Student: The target is the catalytic domain-containing serine-threonine/tyrosine-protein kinase from rosids, or part of it: MQVTEKCDVFSFGVLALELISGAYPGEFLSNLSIVTAESIPLNNVLDQRLSPPPPEVVNKLVLILKLAVSCLDNNPKSRPTMHTVSQLVFDL

The starting design is this 64-residue minibinder: PLSEEFIETIVKILRIIAESNGIDIPEEKYEQIDREMRAVAAKLKNGEASPKEYIRVIIRVLRQ

Modelled complex:
């Protein structure tokens, strides 16, 4: 059974949130009203202590987070395509 | 094609996180993550895996 494009995009949204929330927990995500129910030890598996991102990176992460939230929209028709997602991230 | 864009985009996000913190993840780890995520994607097409495997691959490779 093939994974549909809208299922791929939803999985992207979940994974992107997991990665960012594992790297930058706490108040960074609270400003975006994003649920942090899933926690991964990304900051523990990297060899270095992570710090708050610099302003340029904050802008990129905010855009990625907003994109990820749209990928999790309950209405599949409201979700972007994976191609659109890819283009937006790589244009950062 | 869809799985490829998904995987490449996830790897790009990992690079953004690492670079922002001055963390030097060896290129071979990014390549291994890419390869193993592609293997997961192939199994997903056959119904032999779940999307939960993607995060498991990433954590395992980074832990090595």
């Amino acid at each position: 059974m093939q994974v549909t494009e809208k299922c791929d995009v939803f999985s992207f949204g979940v994974l992107a949130l997991e990665l960012i929330s594992g790297a930058y927990p706490g108040e960074f995500l609270s400003n975006l009203s994003i649920v942090t129910a899933e926690s991964i030890p990304l900051n523990n598996v990297l060899d270095q202590r992570l710090s708050p991102p610099p302003p340029e990176v904050v802008n990129k992460l905010v855009l990625i987070l907003k994109l990820a939230v749209s990928c999790l929209d309950n209405n599949p028709k409201s979700r972007p395509t994976m191609h659109t997602v890819s283009q937006l991230v790589f244009d950062l | 094609p869809l799985s490829e864009e998904f995987i490449e985009t996830i790897v790009k996000i990992l690079r953004i996180i690492a670079e922002s913190n001055g963390i030097d993840i060896p290129e071979e780890k990014y390549e291994q993550i890419d390869r193993e995520m592609r293997a997961v994607a192939a199994k997903l097409k056959n119904g032999e895996a779940s999307p939960k495997e993607y995060i498991r691959v990433i954590i395992r490779v980074l832990r090595q």

Where do they meet?

Tutor: Binder helices 1 and 3 cover a mostly helical, hydrophobic target surface that includes Phe12, Leu15, Leu19, Ile64, Met82 and Val89. Structures and binding effects here are all computational judgments, not measurements.

Student: Are L2H and L14M together positive, negative or null for affinity?

Tutor: Positive, the predictions say. In binder helix 1, His2 adds a hydrogen bond to target Ser11 that leucine cannot make, while Met14 keeps the contact with target Leu19. The binder's Ser3 backbone also bonds to target Asp8. These bonds may help, though neither mutation is isolated. This candidate becomes the incumbent, the design that further mutations build on.

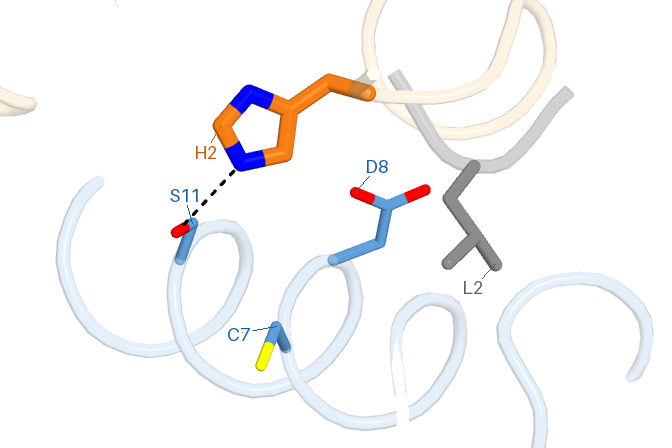
L2H near target Asp8 and Ser11, with the old binder laid onto the new pose, the old side chain gray, the new orange and target residues blue. Each close-up shows one of several predicted models, with close polar atoms joined by dashes; the discussion ignores those that don't recur across predictions.

Student: Would E5L with S20A make the binder better?

Tutor: Probably not; it looks about the same, so the incumbent stays. Binder Leu5 trades glutamate's hydrogen bonds to target His83 for contact with target Met82, and binder Ala20 meets target Leu61 instead of Val57. Added nonpolar contact may offset the lost bonds.

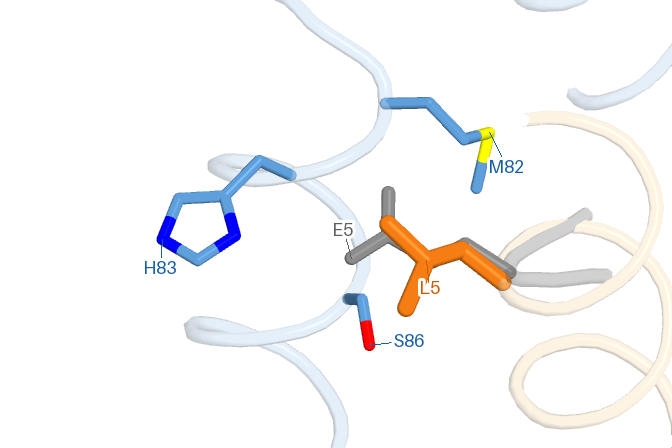
E5L beside target Met82, His83 and Ser86.

Student: Does T9S gain or lose affinity?

Tutor: It is predicted to lose affinity. Binder Thr9 touches target Phe12, Met82 and Val89 and hydrogen-bonds to Ser86. Serine, a methyl group smaller, keeps only Phe12 and Val89, and the bonds to target Ser11 and Asp8 also go. In this background, those losses seem to go uncompensated.

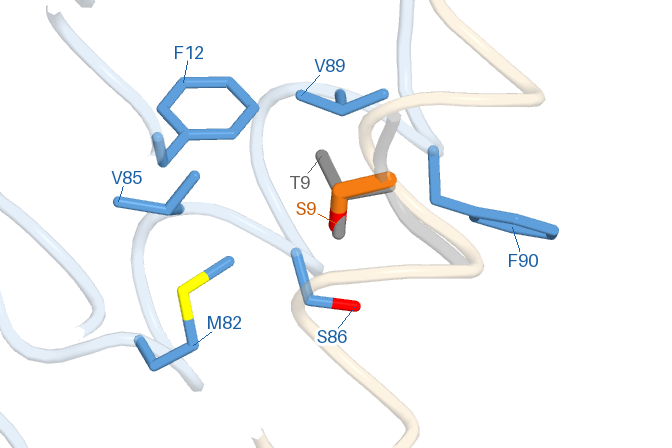
T9S among target Phe12, Met82, Ser86 and Val89.

Student: Does E5L alone tighten or loosen the modelled complex?

Tutor: Neither; the modelled complex is about as tight. Leucine again gives up the hydrogen bonds to target His83 and lies against Met82, His83 and Ser86, apparently an even exchange. The incumbent stays.

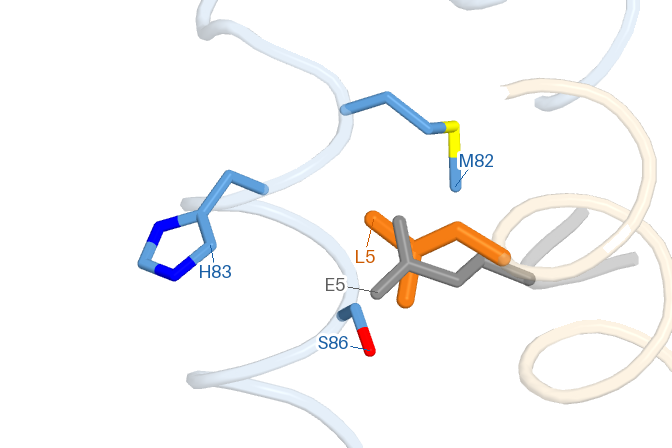
E5L with target Met82, His83 and Ser86.

Student: How do H2I, I17F, I55S and I59M rate for affinity?

Tutor: Negative, as computed. Binder Ile2 cannot bond to target Ser11, and binder Phe17 leaves target Ala23 and Tyr24, only brushing Leu19 and Ile20. In binder helix 3, Ser55 barely holds target Leu15, and Met59 leaves target Val45. Contact thins at several places, so no single mutation takes the blame.

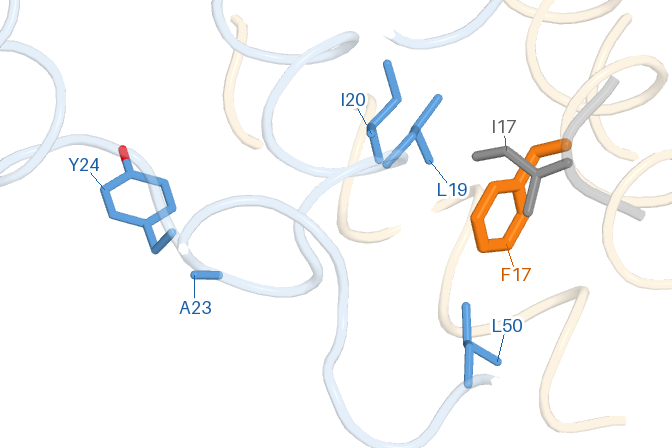
I17F near target Leu19, Ile20, Ala23 and Tyr24.

Student: Would H2E, E5H, K12M and L62F improve the binder?

Tutor: Probably not; it looks far worse. Binder Glu2 loses the bond to target Ser11 and brings negative charge near the target's Glu5 and Asp8, suggesting repulsion. Binder His5 loses the bonds to target His83, and binder Phe62 loses target Val45. Binder Met12 keeps lysine's partners.

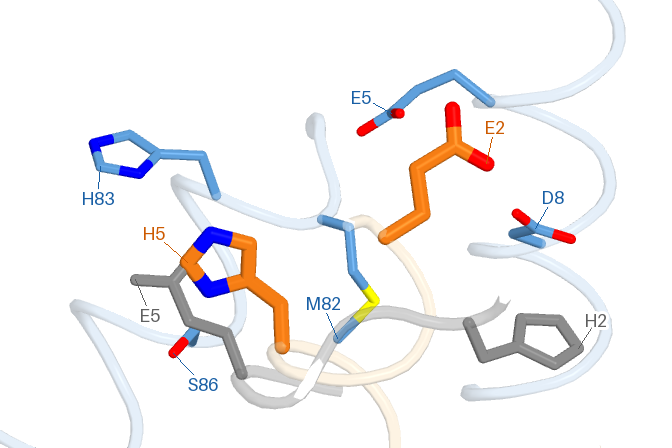
H2E and E5H near target Glu5, Asp8 and His83, with the old binder laid onto the new pose.

Student: Does the T9N candidate gain or lose affinity?

Tutor: It loses a great deal of predicted affinity. Asparagine still bonds to target Ser86 but exchanges Met82 for Val85, and binder Glu5 comes away from target His83 and Ser86. The polar amide may fit poorly here and unsettle its neighbor.

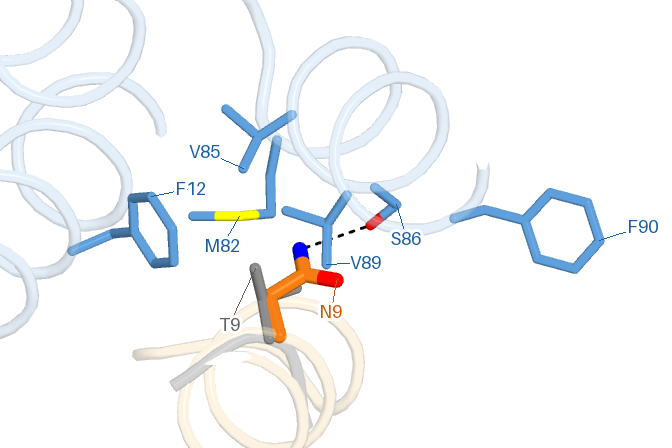
T9N among target Phe12, Met82, Val85 and Ser86.

Student: Does I13Q tighten or loosen the complex?

Tutor: It loosens the modelled complex greatly. Binder Ile13 rests on target Phe12 and Ile64, whereas the glutamine candidate cannot be placed reliably. Burying an amide among these hydrophobic groups is plausibly costly.

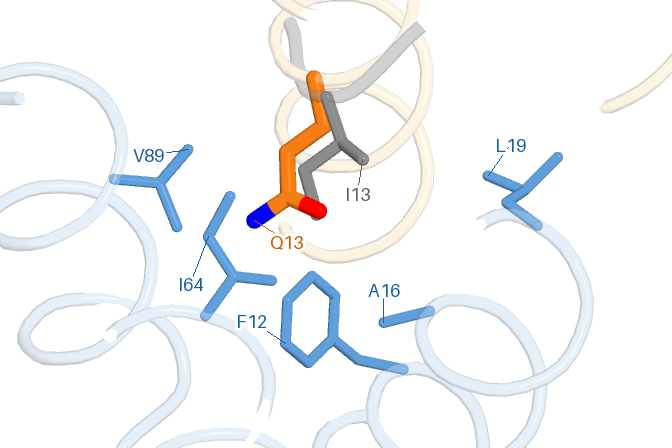
I13Q near target Phe12 and Ile64, with the variant laid onto the earlier pose.

Student: Rate H2N, E5L, T9S and S20A together for affinity.

Tutor: Positive, by prediction, and all four pass into the incumbent. On the binder, Asn2 only grazes target Asp8 and Met82, Leu5 meets target Met82 and Ser86, Ser9 keeps target Phe12 and Val89, and Ala20 moves from target Val57 to Pro53 and Leu61. Several hydrogen bonds disappear, while binder Phe6, Glu8 and Ile16 gain contacts.

T9S alone looks harmful and E5L with S20A neutral, so context matters. Smaller side chains might let helix 1 settle differently, but the contacts do not clearly explain the gain.

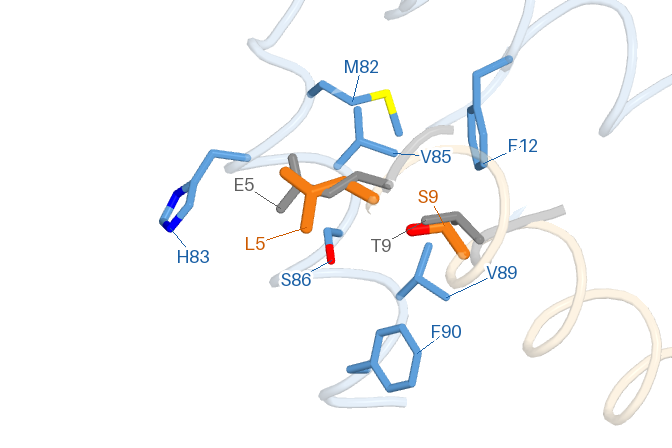
T9S and E5L near target Phe12, Met82, Ser86 and Val89.

Student: Would I55V with I58F make the binder better?

Tutor: Probably not; it looks much worse. Both isoleucines in binder helix 3 touch target Leu15 and Leu19. The shorter valine loses Leu19 and the bulkier phenylalanine loses Leu15, suggesting that shape matters as well as hydrophobicity.

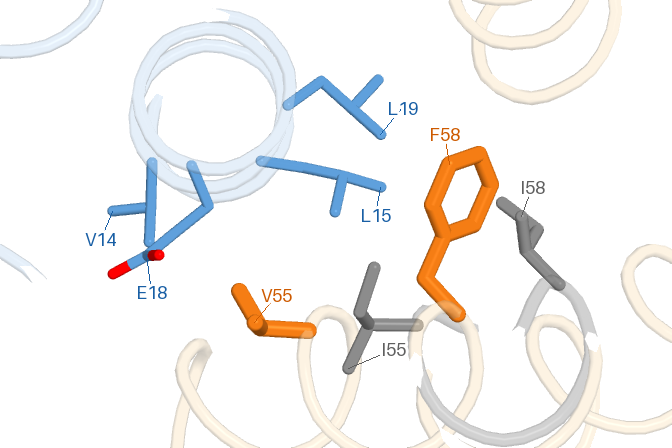
I55V and I58F beside target Leu15, Glu18 and Leu19.

Student: Is affinity gained or lost with S9Q, I10L, E19K and P51Y?

Tutor: A large loss is predicted. Binder Gln9 trades target Val89 for Val85 and Ser86, binder Leu10 keeps isoleucine's partners, and binder Lys19 loses target Val57. Binder Tyr51 bonds to target Asp8, but the pose shifts and contacts with target Phe90 go. The larger side chains may displace the binder.

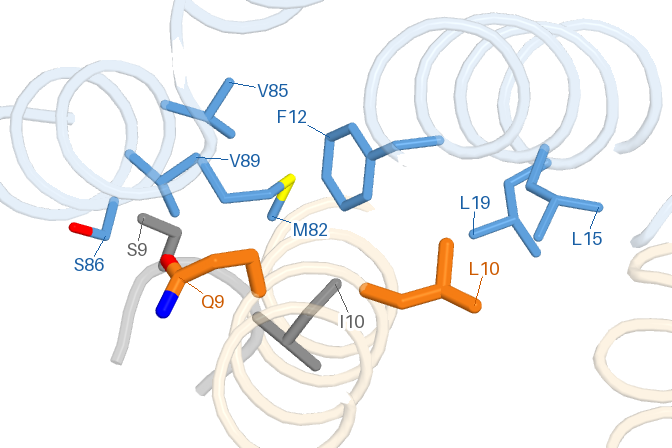
S9Q and I10L near target Phe12, Leu15, Leu19 and Ser86.

Student: Is the complex tighter or looser with F6I?

Tutor: Far looser, in the model. Binder Phe6 spans target Ser11, Phe12, Leu15 and Met82, while isoleucine reaches only Asp8 and Met82. The broad ring probably fills a space that a branched side chain cannot.

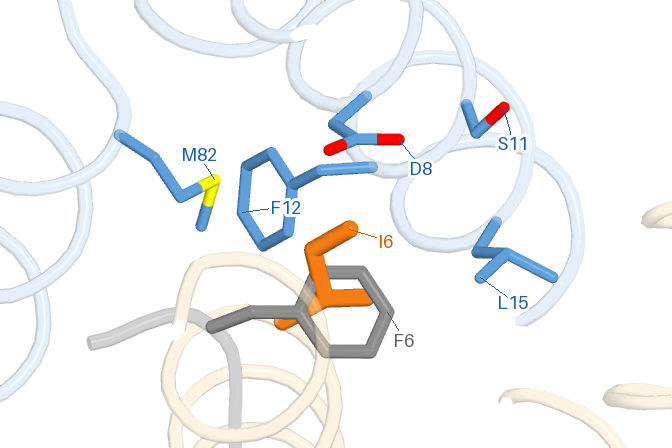
F6I among target Asp8, Phe12, Leu15 and Met82.

Student: Are N2W and I10Q positive, negative or null for affinity?

Tutor: The expected effect is negative. Binder Trp2 rests more fully on target Met82. Binder Gln10 bonds to the backbone of target Phe12 but loses Leu19. That bond may not repay burying a polar group, though the two mutations are not separated.

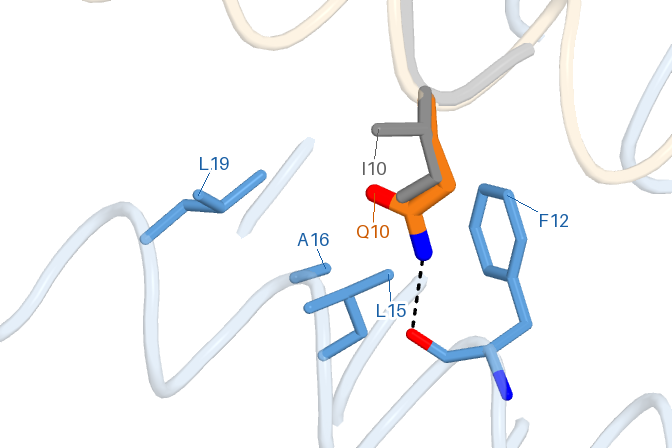
I10Q beside target Phe12, Leu15 and Leu19.

Student: Would E8D, S9N, I10R and Y54F help?

Tutor: Probably not; the candidate looks far worse, with no dependable pose from which to read contacts. Putting charged arginine where binder Ile10 meets target Phe12, Leu15 and Leu19 is a plausible cause, but any of the four could contribute.

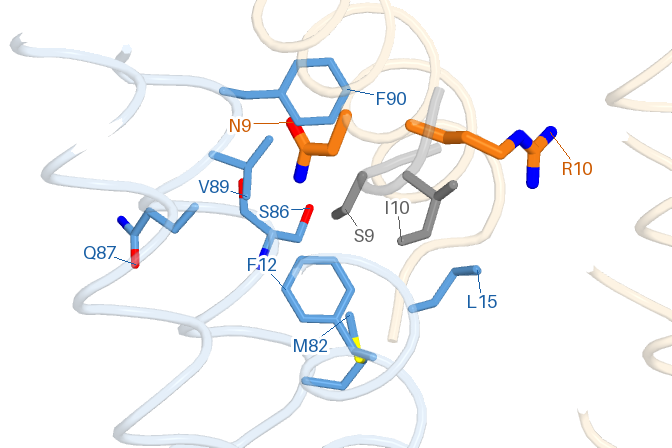
I10R and S9N near target Phe12, Leu15 and Ser86, with the variant laid onto the earlier pose.

Student: Does the candidate with N2A, L5A, I10E and E19Q gain or lose affinity?

Tutor: Its computed affinity falls sharply. Both alanines only skim target Met82, while binder Gln19 keeps target Val57. Binder Glu10 loses target Leu19 and sets a charge against Phe12 and Leu15. Buried charge and thinner packing may both hurt.

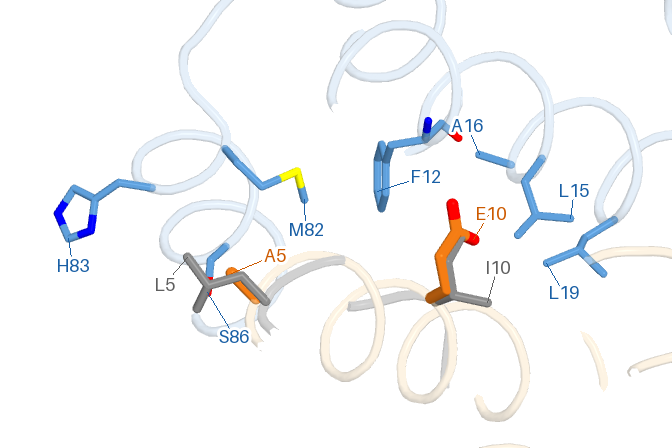
I10E and L5A near target Phe12, Leu15, Leu19 and Met82.

Student: Does Y54F alone tighten or loosen the complex?

Tutor: It tightens the modelled complex and joins the incumbent. In binder helix 3, Phe54 keeps target Leu15 and adds Cys7, which binder Ser3 and Phe6 now touch too. Removing the hydroxyl probably lets the ring sit more comfortably on this nonpolar patch. Its earlier appearance in a poor combination shows how a useful mutation can be masked.

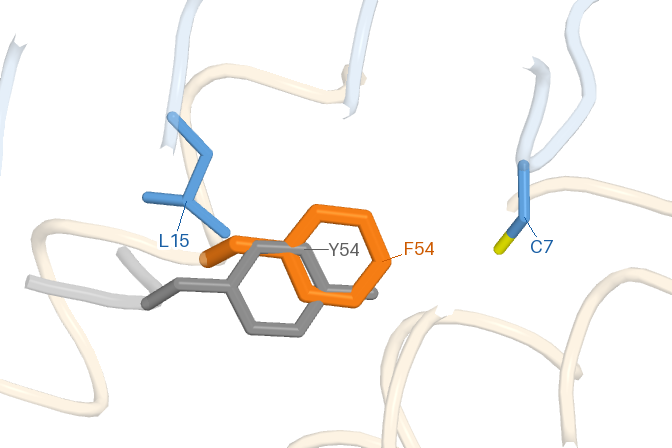
Y54F beside target Cys7 and Leu15.

Student: How would you rate R38L with P51R for affinity?

Tutor: Strongly negative, by prediction. Binder position 38, in helix 2, has no lasting target contact either way. Binder Pro51 hardly reaches the target, whereas arginine lies on target Ser11, Val14 and Leu15 and forms a salt bridge with Glu18. Binder Ser3 loses target Cys7 and binder Ile55 loses target Leu19, but the contacts do not explain so large a drop.

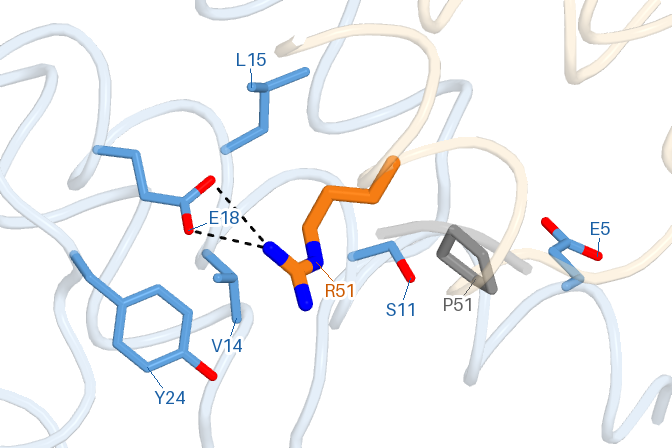
P51R near target Ser11, Val14, Leu15 and Glu18.

Student: Would L44E make the binder better?

Tutor: Probably not; it looks far worse. Leu44, in binder helix 2, lightly touches target Glu5, Lys6 and Cys7. Glutamate holds no stable contact, and the pose shifts. The charge might disturb the binder's own packing, since such faint contacts explain little.

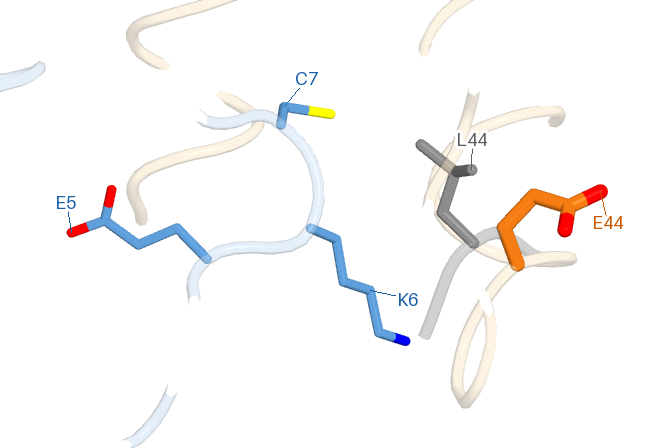
L44E near target Glu5, Lys6 and Cys7.

Student: Which design comes out best overall?

Tutor: The one carrying L2N, E5L, T9S, L14M, S20A and Y54F relative to the start. It is predicted to be far better than the starting design, with a confidently modelled interface.

Its sequence is: PNSELFIESIVKIMRIIAEANGIDIPEEKYEQIDREMRAVAAKLKNGEASPKEFIRVIIRVLRQ

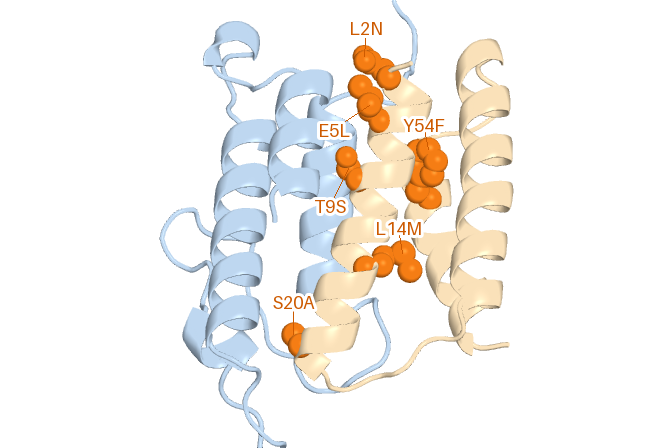
The final complex, with the target pale blue, the binder pale orange and side chains that differ from the start as orange spheres.

Student: What does this target want from a binder?

Tutor: The predictions favor a closely fitted hydrophobic face. On binder helix 1, single mutations support an aromatic Phe6 and a nonpolar Ile13, both against target Phe12. Binder Ile10 also seems preferred, though that evidence comes from combinations. On binder helix 3, they favor Phe54 over tyrosine against target Cys7 and Leu15, and the pair Ile55 and Ile58 over target Leu15 and Leu19.

Binder position 9 appears to suit a small side chain: threonine, or serine when accompanied by Asn2, Leu5 and Ala20. Binder position 5 accepts glutamate or leucine. The predictions argue against glutamate at binder position 44 and, less directly, against polar or charged groups at 10, bulky residues at 51, and an acid at 2 near the target's Glu5 and Asp8. They favor preserving the hydrophobic fit over adding a hydrogen bond or salt bridge at its expense.